User: The target is a hemerythrin HHE cation binding domain protein from Chrysiogenaceae, and the binder is an antibody Fv.

Target sequence: MALIQELIHDHKELFCLLDEVRQLGVGNETGRQKLMGAKKALLAHLEKEDRHLYPKLEQASRQDPRLGKIYSSFASEMDEISRFAVAFFEHPWEEKNRLDFARDFGKLYATLRQRISREESILYREFEKLST

Starting design: VH: DVQLQESGPSLVKPSQTLSLTCSVTGDSDRVNFLSWIRKFPGNRLEYMGFVFLEEFTWYNPSLKSRISITRDTSKNQYYLDLNSVTTEDTATYYCANLFRGYWGQGTLVTVSA VL: DIVLTQSPATLSVTPGNSVSLSCRASQSAYRYSHWYQQKSHESPRLLIKYASTLISGIPSRFSGSGSGTDFTLSINSVETEDFGMYFCQQSVGGPTTFGGGTKLEIK

How does this design sit on the target?

Expert: Every structure and binding outcome here is computed, not measured. Numbering is sequential along each chain; H: and L: mark the binder's heavy and light chains, and target residues have no prefix.

The Fv lies across a helical surface. H:F33, H:F50, H:F52, H:F56 and H:W58 cover the stretch from E80 to A87. H:N97 hydrogen-bonds to E80, H:R100 forms a salt bridge with it, and H:F99 rests against D79 and R83. L:Y30, L:R31 and L:Y32 meet the neighbouring helix between L43 and R51, while L:K49 and L:Y50 engage D79.

User: What do H:N97E and L:Y30L do in round 1?

Expert: The pair is predicted to be very damaging. H:N97 gives up its place beside E80, and L:Y30 its place against L43 and E47, leaving a variant that cannot be docked reliably. Glutamate may repel E80, but the substitutions' effects cannot be separated.

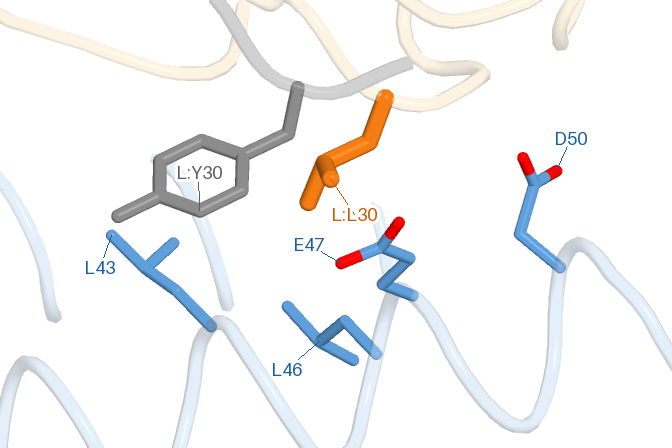
L:Y30L near L43, L46, E47 and D50, with the old side chain gray, the new one orange and target residues blue. The close-ups each come from a single predicted structure, whose polar contacts are dashed; the text goes by what most predictions agree on, which may be fewer bonds.

User: And H:F52L in round 2?

Expert: Predicted affinity is far lower. The phenylalanine lies against I81 and F84, whereas leucine yields no dependable pose. This hydrophobic patch probably needs the broad face of a ring.

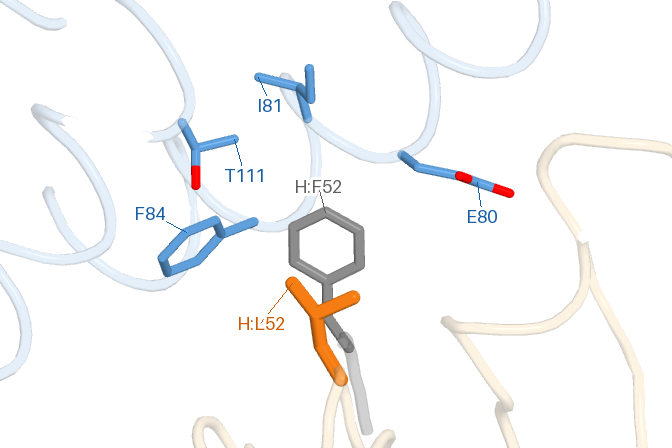
H:F52L near E80, I81, F84 and T111, with the variant laid onto the parent's pose.

User: How does H:F99E fare in round 3?

Expert: It comes out far behind in the prediction, so the starting design remains the parent. The ring contacts D79 and R83, but the glutamate variant has no trustworthy placement. A negative charge beside D79 and E80 is the likely problem.

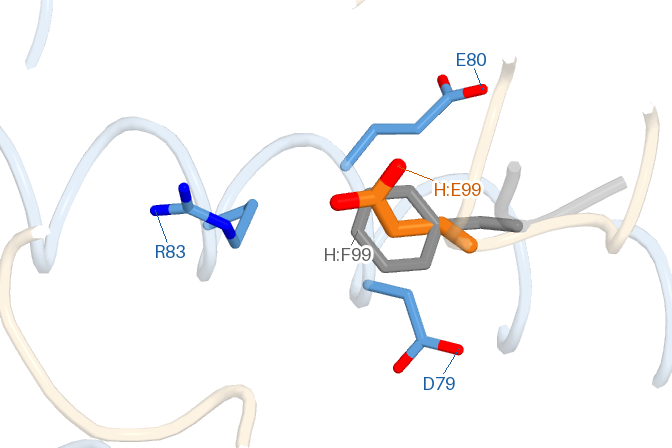
H:F99E beside D79, E80 and R83.

User: Round 4 is L:T96F. What happens?

Expert: It is predicted to be beneficial and becomes the parent. Threonine only grazes R83, while phenylalanine settles against it, plausibly covering the arginine's long hydrocarbon stem. Elsewhere, L:G93 loses its backbone hydrogen bond to R83, L:Y32 gains a hydrogen bond to D50, and L:T53 reaches E58.

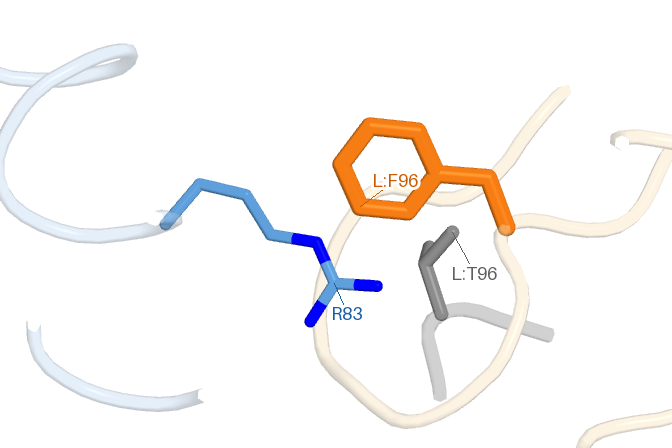
L:T96F next to R83.

User: What about H:F52W with L:T53W in round 5?

Expert: The predicted effect is strongly negative. H:W52 keeps the parent's contacts with F84 and T111, adding I81 and a hydrogen bond to E80. L:W53 leaves E58 for Y54 and Y71. However, the pose shifts and H:F56 loses A87 and F88, suggesting that the added bulk disturbs the wider fit.

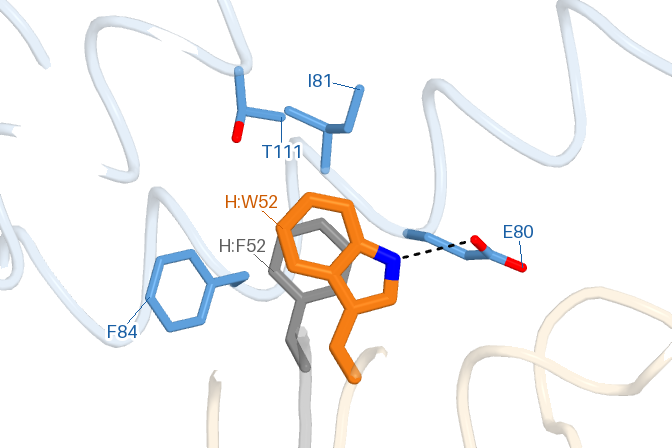
H:F52W among E80, I81, F84 and T111.

User: Round 6 combines H:F50L and L:T53R. How does it compare?

Expert: It is predicted to be highly deleterious. L:R53 exchanges threonine's E58 contact for a salt bridge with D50, while H:L50 loses the ring's contact with R83 and merely brushes A87. The binder shifts, and L:Y32 loses its bond to D50. Either substitution could be responsible.

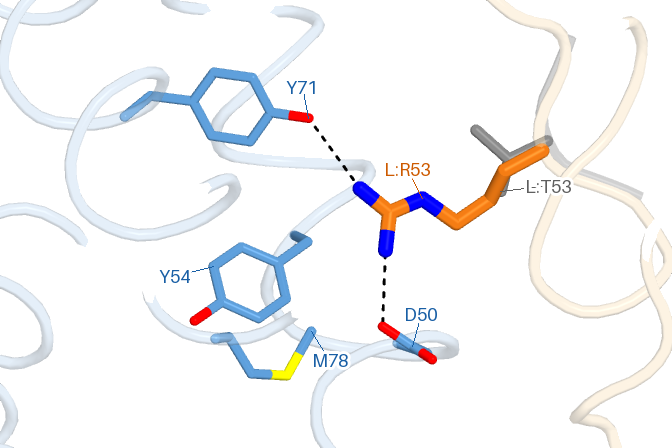
L:T53R near D50, Y54, Y71 and M78, with the parent laid onto the new pose.

User: And H:E55T with H:R100Q in round 7?

Expert: Predicted affinity is lower. The salt bridge from H:E55 to K107 dwindles to a glancing touch, and the one from H:R100 to E80 becomes a hydrogen bond, with the S76 contact lost. Removing complementary charges probably costs something, though each one's share is unclear.

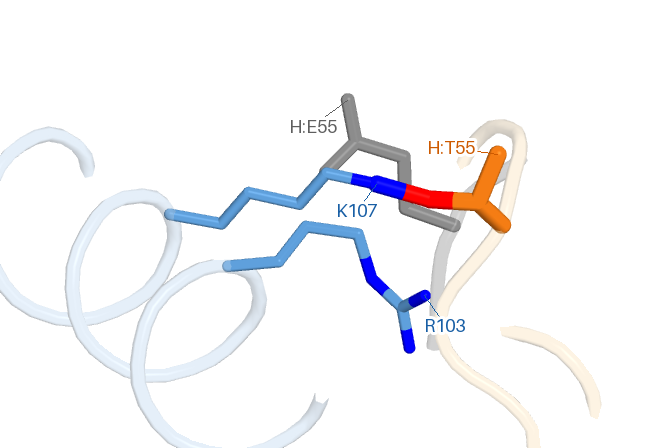
H:E55T beside R103 and K107.

User: What follows from H:F52Y and L:R31S in round 8?

Expert: The pair comes out behind in the prediction. H:Y52 retains F84 but not T111, and L:S31 makes no lasting contact where arginine has a salt bridge with D50. Leaving that acid without its partner may matter, as may the added hydroxyl near a hydrophobic patch.

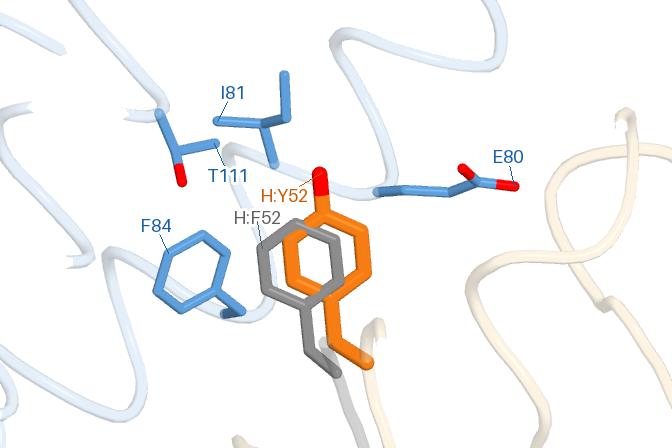
H:F52Y with E80, I81, F84 and T111.

User: Round 9 tries L:Y32R. What is the result?

Expert: It is predicted to be advantageous and joins L:T96F in the parent. Tyrosine's hydrogen bond to D50 becomes a salt bridge, and the arginine also touches L46 and hydrogen-bonds to S82. A long, positive side chain seems to suit this acidic area, although the pose also shifts and rearranges heavy-chain contacts.

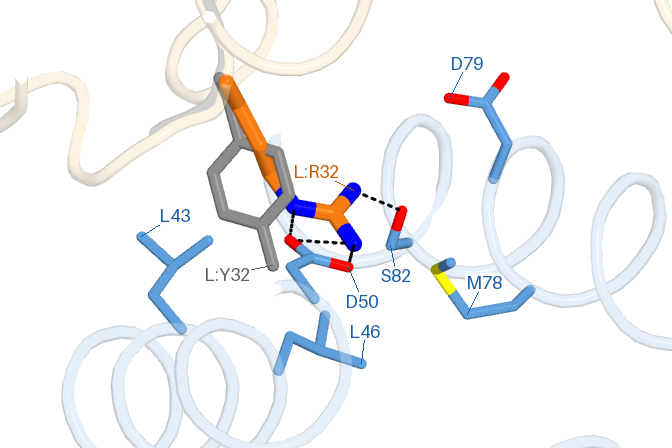
L:Y32R near L46, D50, D79 and S82, with the parent laid onto the new pose.

User: What does H:F33L do in round 10?

Expert: It is predicted to be neutral, and the parent stays. Like phenylalanine, leucine lies against E80 and R83, which may be all this position requires. New hydrogen bonds to E80, from its backbone and from H:N32, bring no evident gain.

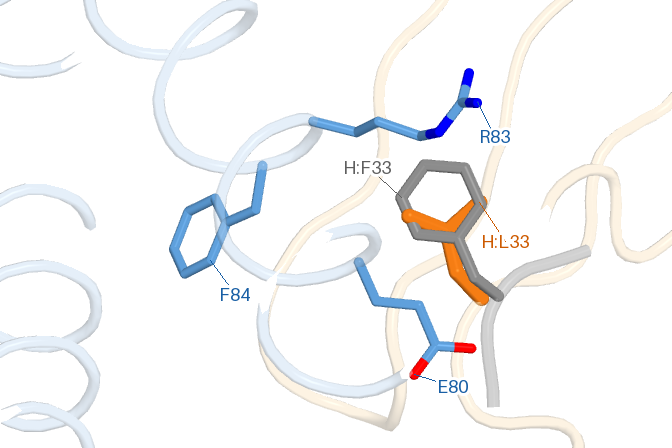
H:F33L beside E80, R83 and F84.

User: How about L:Y30D and L:R31K in round 11?

Expert: Predicted affinity is much lower. In the parent, L:Y30 covers L43 and E47, and L:R31 touches E47 and the like-charged R51. The variant's pose is too uncertain to read. Aspartate could lose hydrophobic contact and repel E47, but lysine may contribute too.

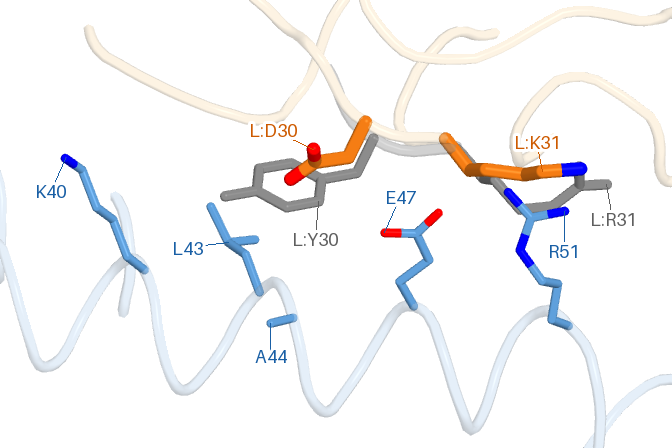
L:Y30D and L:R31K near L43, E47 and R51, with the variant laid onto the parent's pose.

User: Round 12 pairs H:N32D with L:F96A. What happens?

Expert: Together they are predicted to be severely damaging. H:N32 skims E80 and L:F96 leans on R83 in the parent, but no convincing pose emerges for the variant. Losing the ring would fit the lesson of round 4, though an acid near E80 is also suspect.

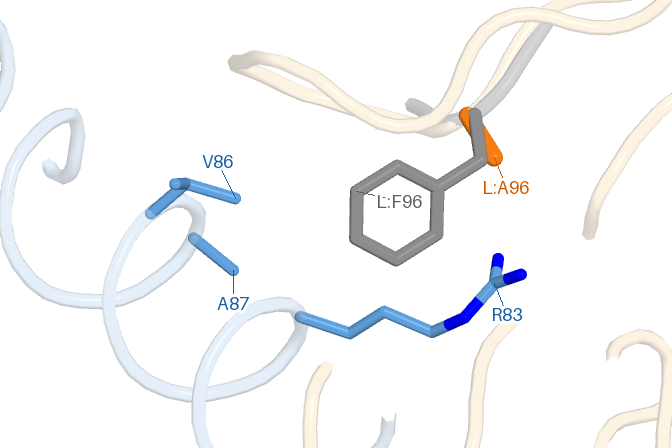
L:F96A near R83, V86 and A87, with the variant laid onto the parent's pose.

User: And H:F56Y with L:G94A in round 13?

Expert: The predicted effect is positive, and both are carried forward. H:Y56 stays on F84 but loses K107. L:A94 preserves glycine's backbone hydrogen bond to E90 and adds contact with A87. Its methyl group may fill a small gap or steady the loop, but neither substitution is tested alone.

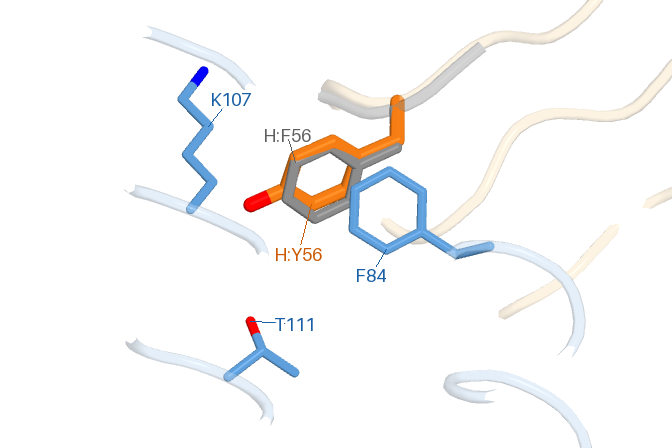
H:F56Y beside F84, K107 and T111.

User: What do H:E54N and H:F99A give in round 14?

Expert: They come out ahead in the prediction and enter the parent. Neither H:E54 nor H:N54 touches the target consistently. H:A99 keeps D79 while giving up A75 and S76. Meanwhile H:N97 gains a hydrogen bond to E80, H:R100 reaches S76 and H:F33 reaches F84, although H:E55 loses its salt bridge and L:R32 its bond to S82. Alanine may let its neighbours settle closer, but the credit belongs to the pair.

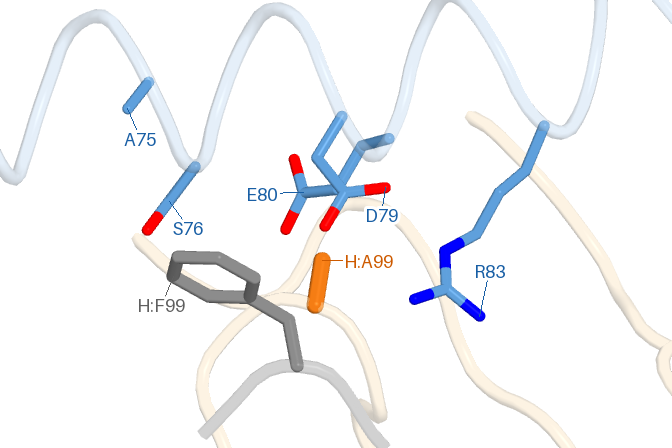
H:F99A among A75, S76, D79, E80 and R83.

User: How does H:F33Y fare in round 15?

Expert: It is predicted to be tolerated, with no real change, and is not kept. Tyrosine holds on to E80 and R83 but drops F84. As with leucine, covering E80 and R83 appears sufficient.

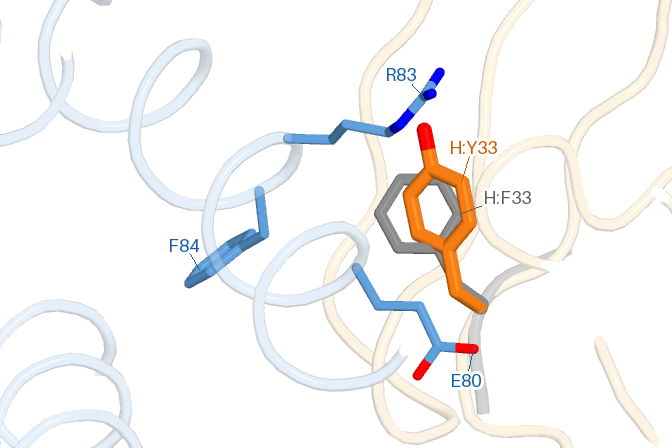
H:F33Y next to E80, R83 and F84.

User: What about L:V92Y in round 16?

Expert: The predicted effect is negative. Tyrosine retains valine's contact with L43 and also reaches K39, forming a backbone hydrogen bond. Yet L:Y30 loses L43 and A44, and H:R100 loses its salt bridge with E80. Those losses may outweigh the local gain.

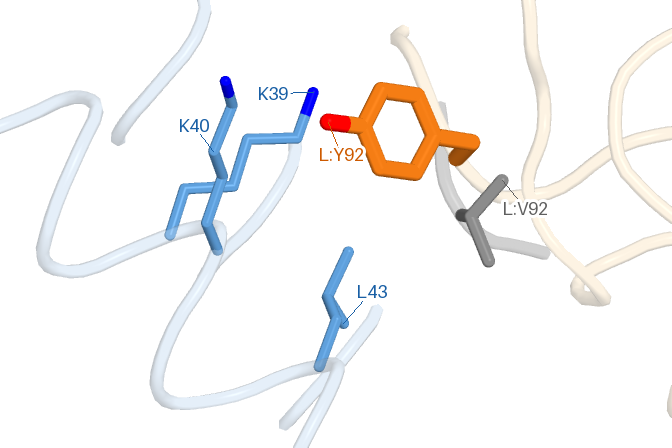
L:V92Y beside K39, K40 and L43.

User: And H:Y56H in round 17?

Expert: It is predicted to be neutral, so the parent is unchanged. Tyrosine in this parent touches F84, D104 and K107, while histidine touches only F84. That suggests a ring against F84 is what counts here.

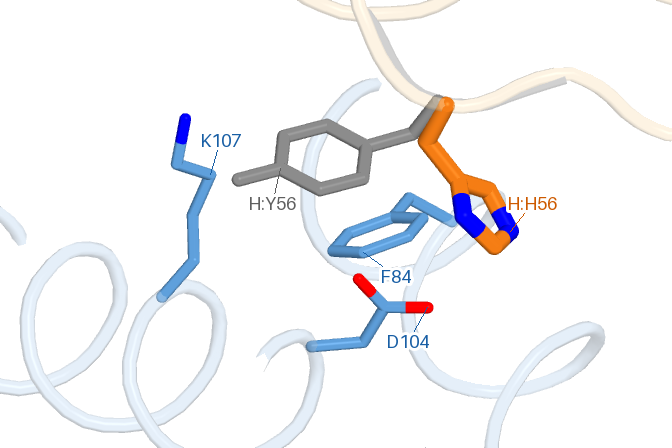
H:Y56H near F84, D104 and K107.

User: Which design is best overall?

Expert: The design from round 14, which comes out far ahead of the start in the prediction and has a confidently modelled interface. It carries H:E54N, H:F56Y, H:F99A, L:Y32R, L:G94A and L:T96F.

Its sequence is: VH: DVQLQESGPSLVKPSQTLSLTCSVTGDSDRVNFLSWIRKFPGNRLEYMGFVFLNEYTWYNPSLKSRISITRDTSKNQYYLDLNSVTTEDTATYYCANLARGYWGQGTLVTVSA VL: DIVLTQSPATLSVTPGNSVSLSCRASQSAYRRSHWYQQKSHESPRLLIKYASTLISGIPSRFSGSGSGTDFTLSINSVETEDFGMYFCQQSVGAPFTFGGGTKLEIK

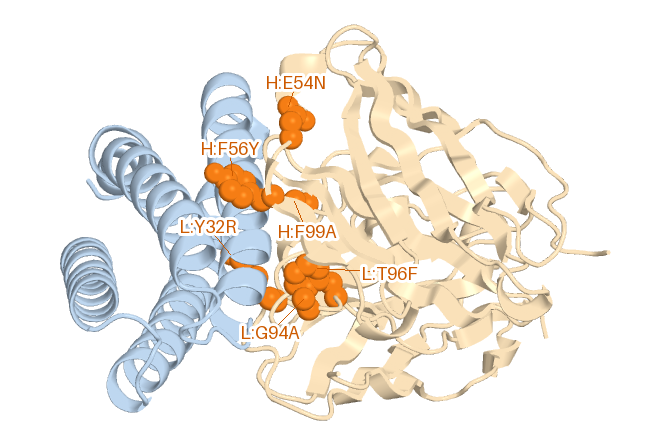
The whole final complex, with the target pale blue, the binder pale orange and side chains that differ from the start as orange spheres.

User: What does this target want from a binder?

Expert: The predictions favor aromatic cover from I81 to A87, with positive or hydrogen-bonding partners for the nearby acids. The clearest evidence comes from single substitutions: H:F52 against I81 and F84, L:F96 against R83, and L:R32 paired with D50 and, in the best design, D79.

Paired substitutions give less direct support for keeping H:N97 and H:R100 at E80, H:F50 near F84 and A87, L:Y30 over L43, and L:R31 near E47 and D50. They also favor small side chains, H:A99 at D79 and L:A94 at A87. There is more freedom at H:F33, which accepts leucine or tyrosine, and at H:Y56, which accepts histidine.

The predictions argue against new acids facing E47, D79 or E80, and against shrinking the rings at H:F52 or L:F96. Extra bulk at L:V92, and possibly at H:F52 or L:T53, is also best avoided, since the contacts it adds can come at the expense of others across the interface.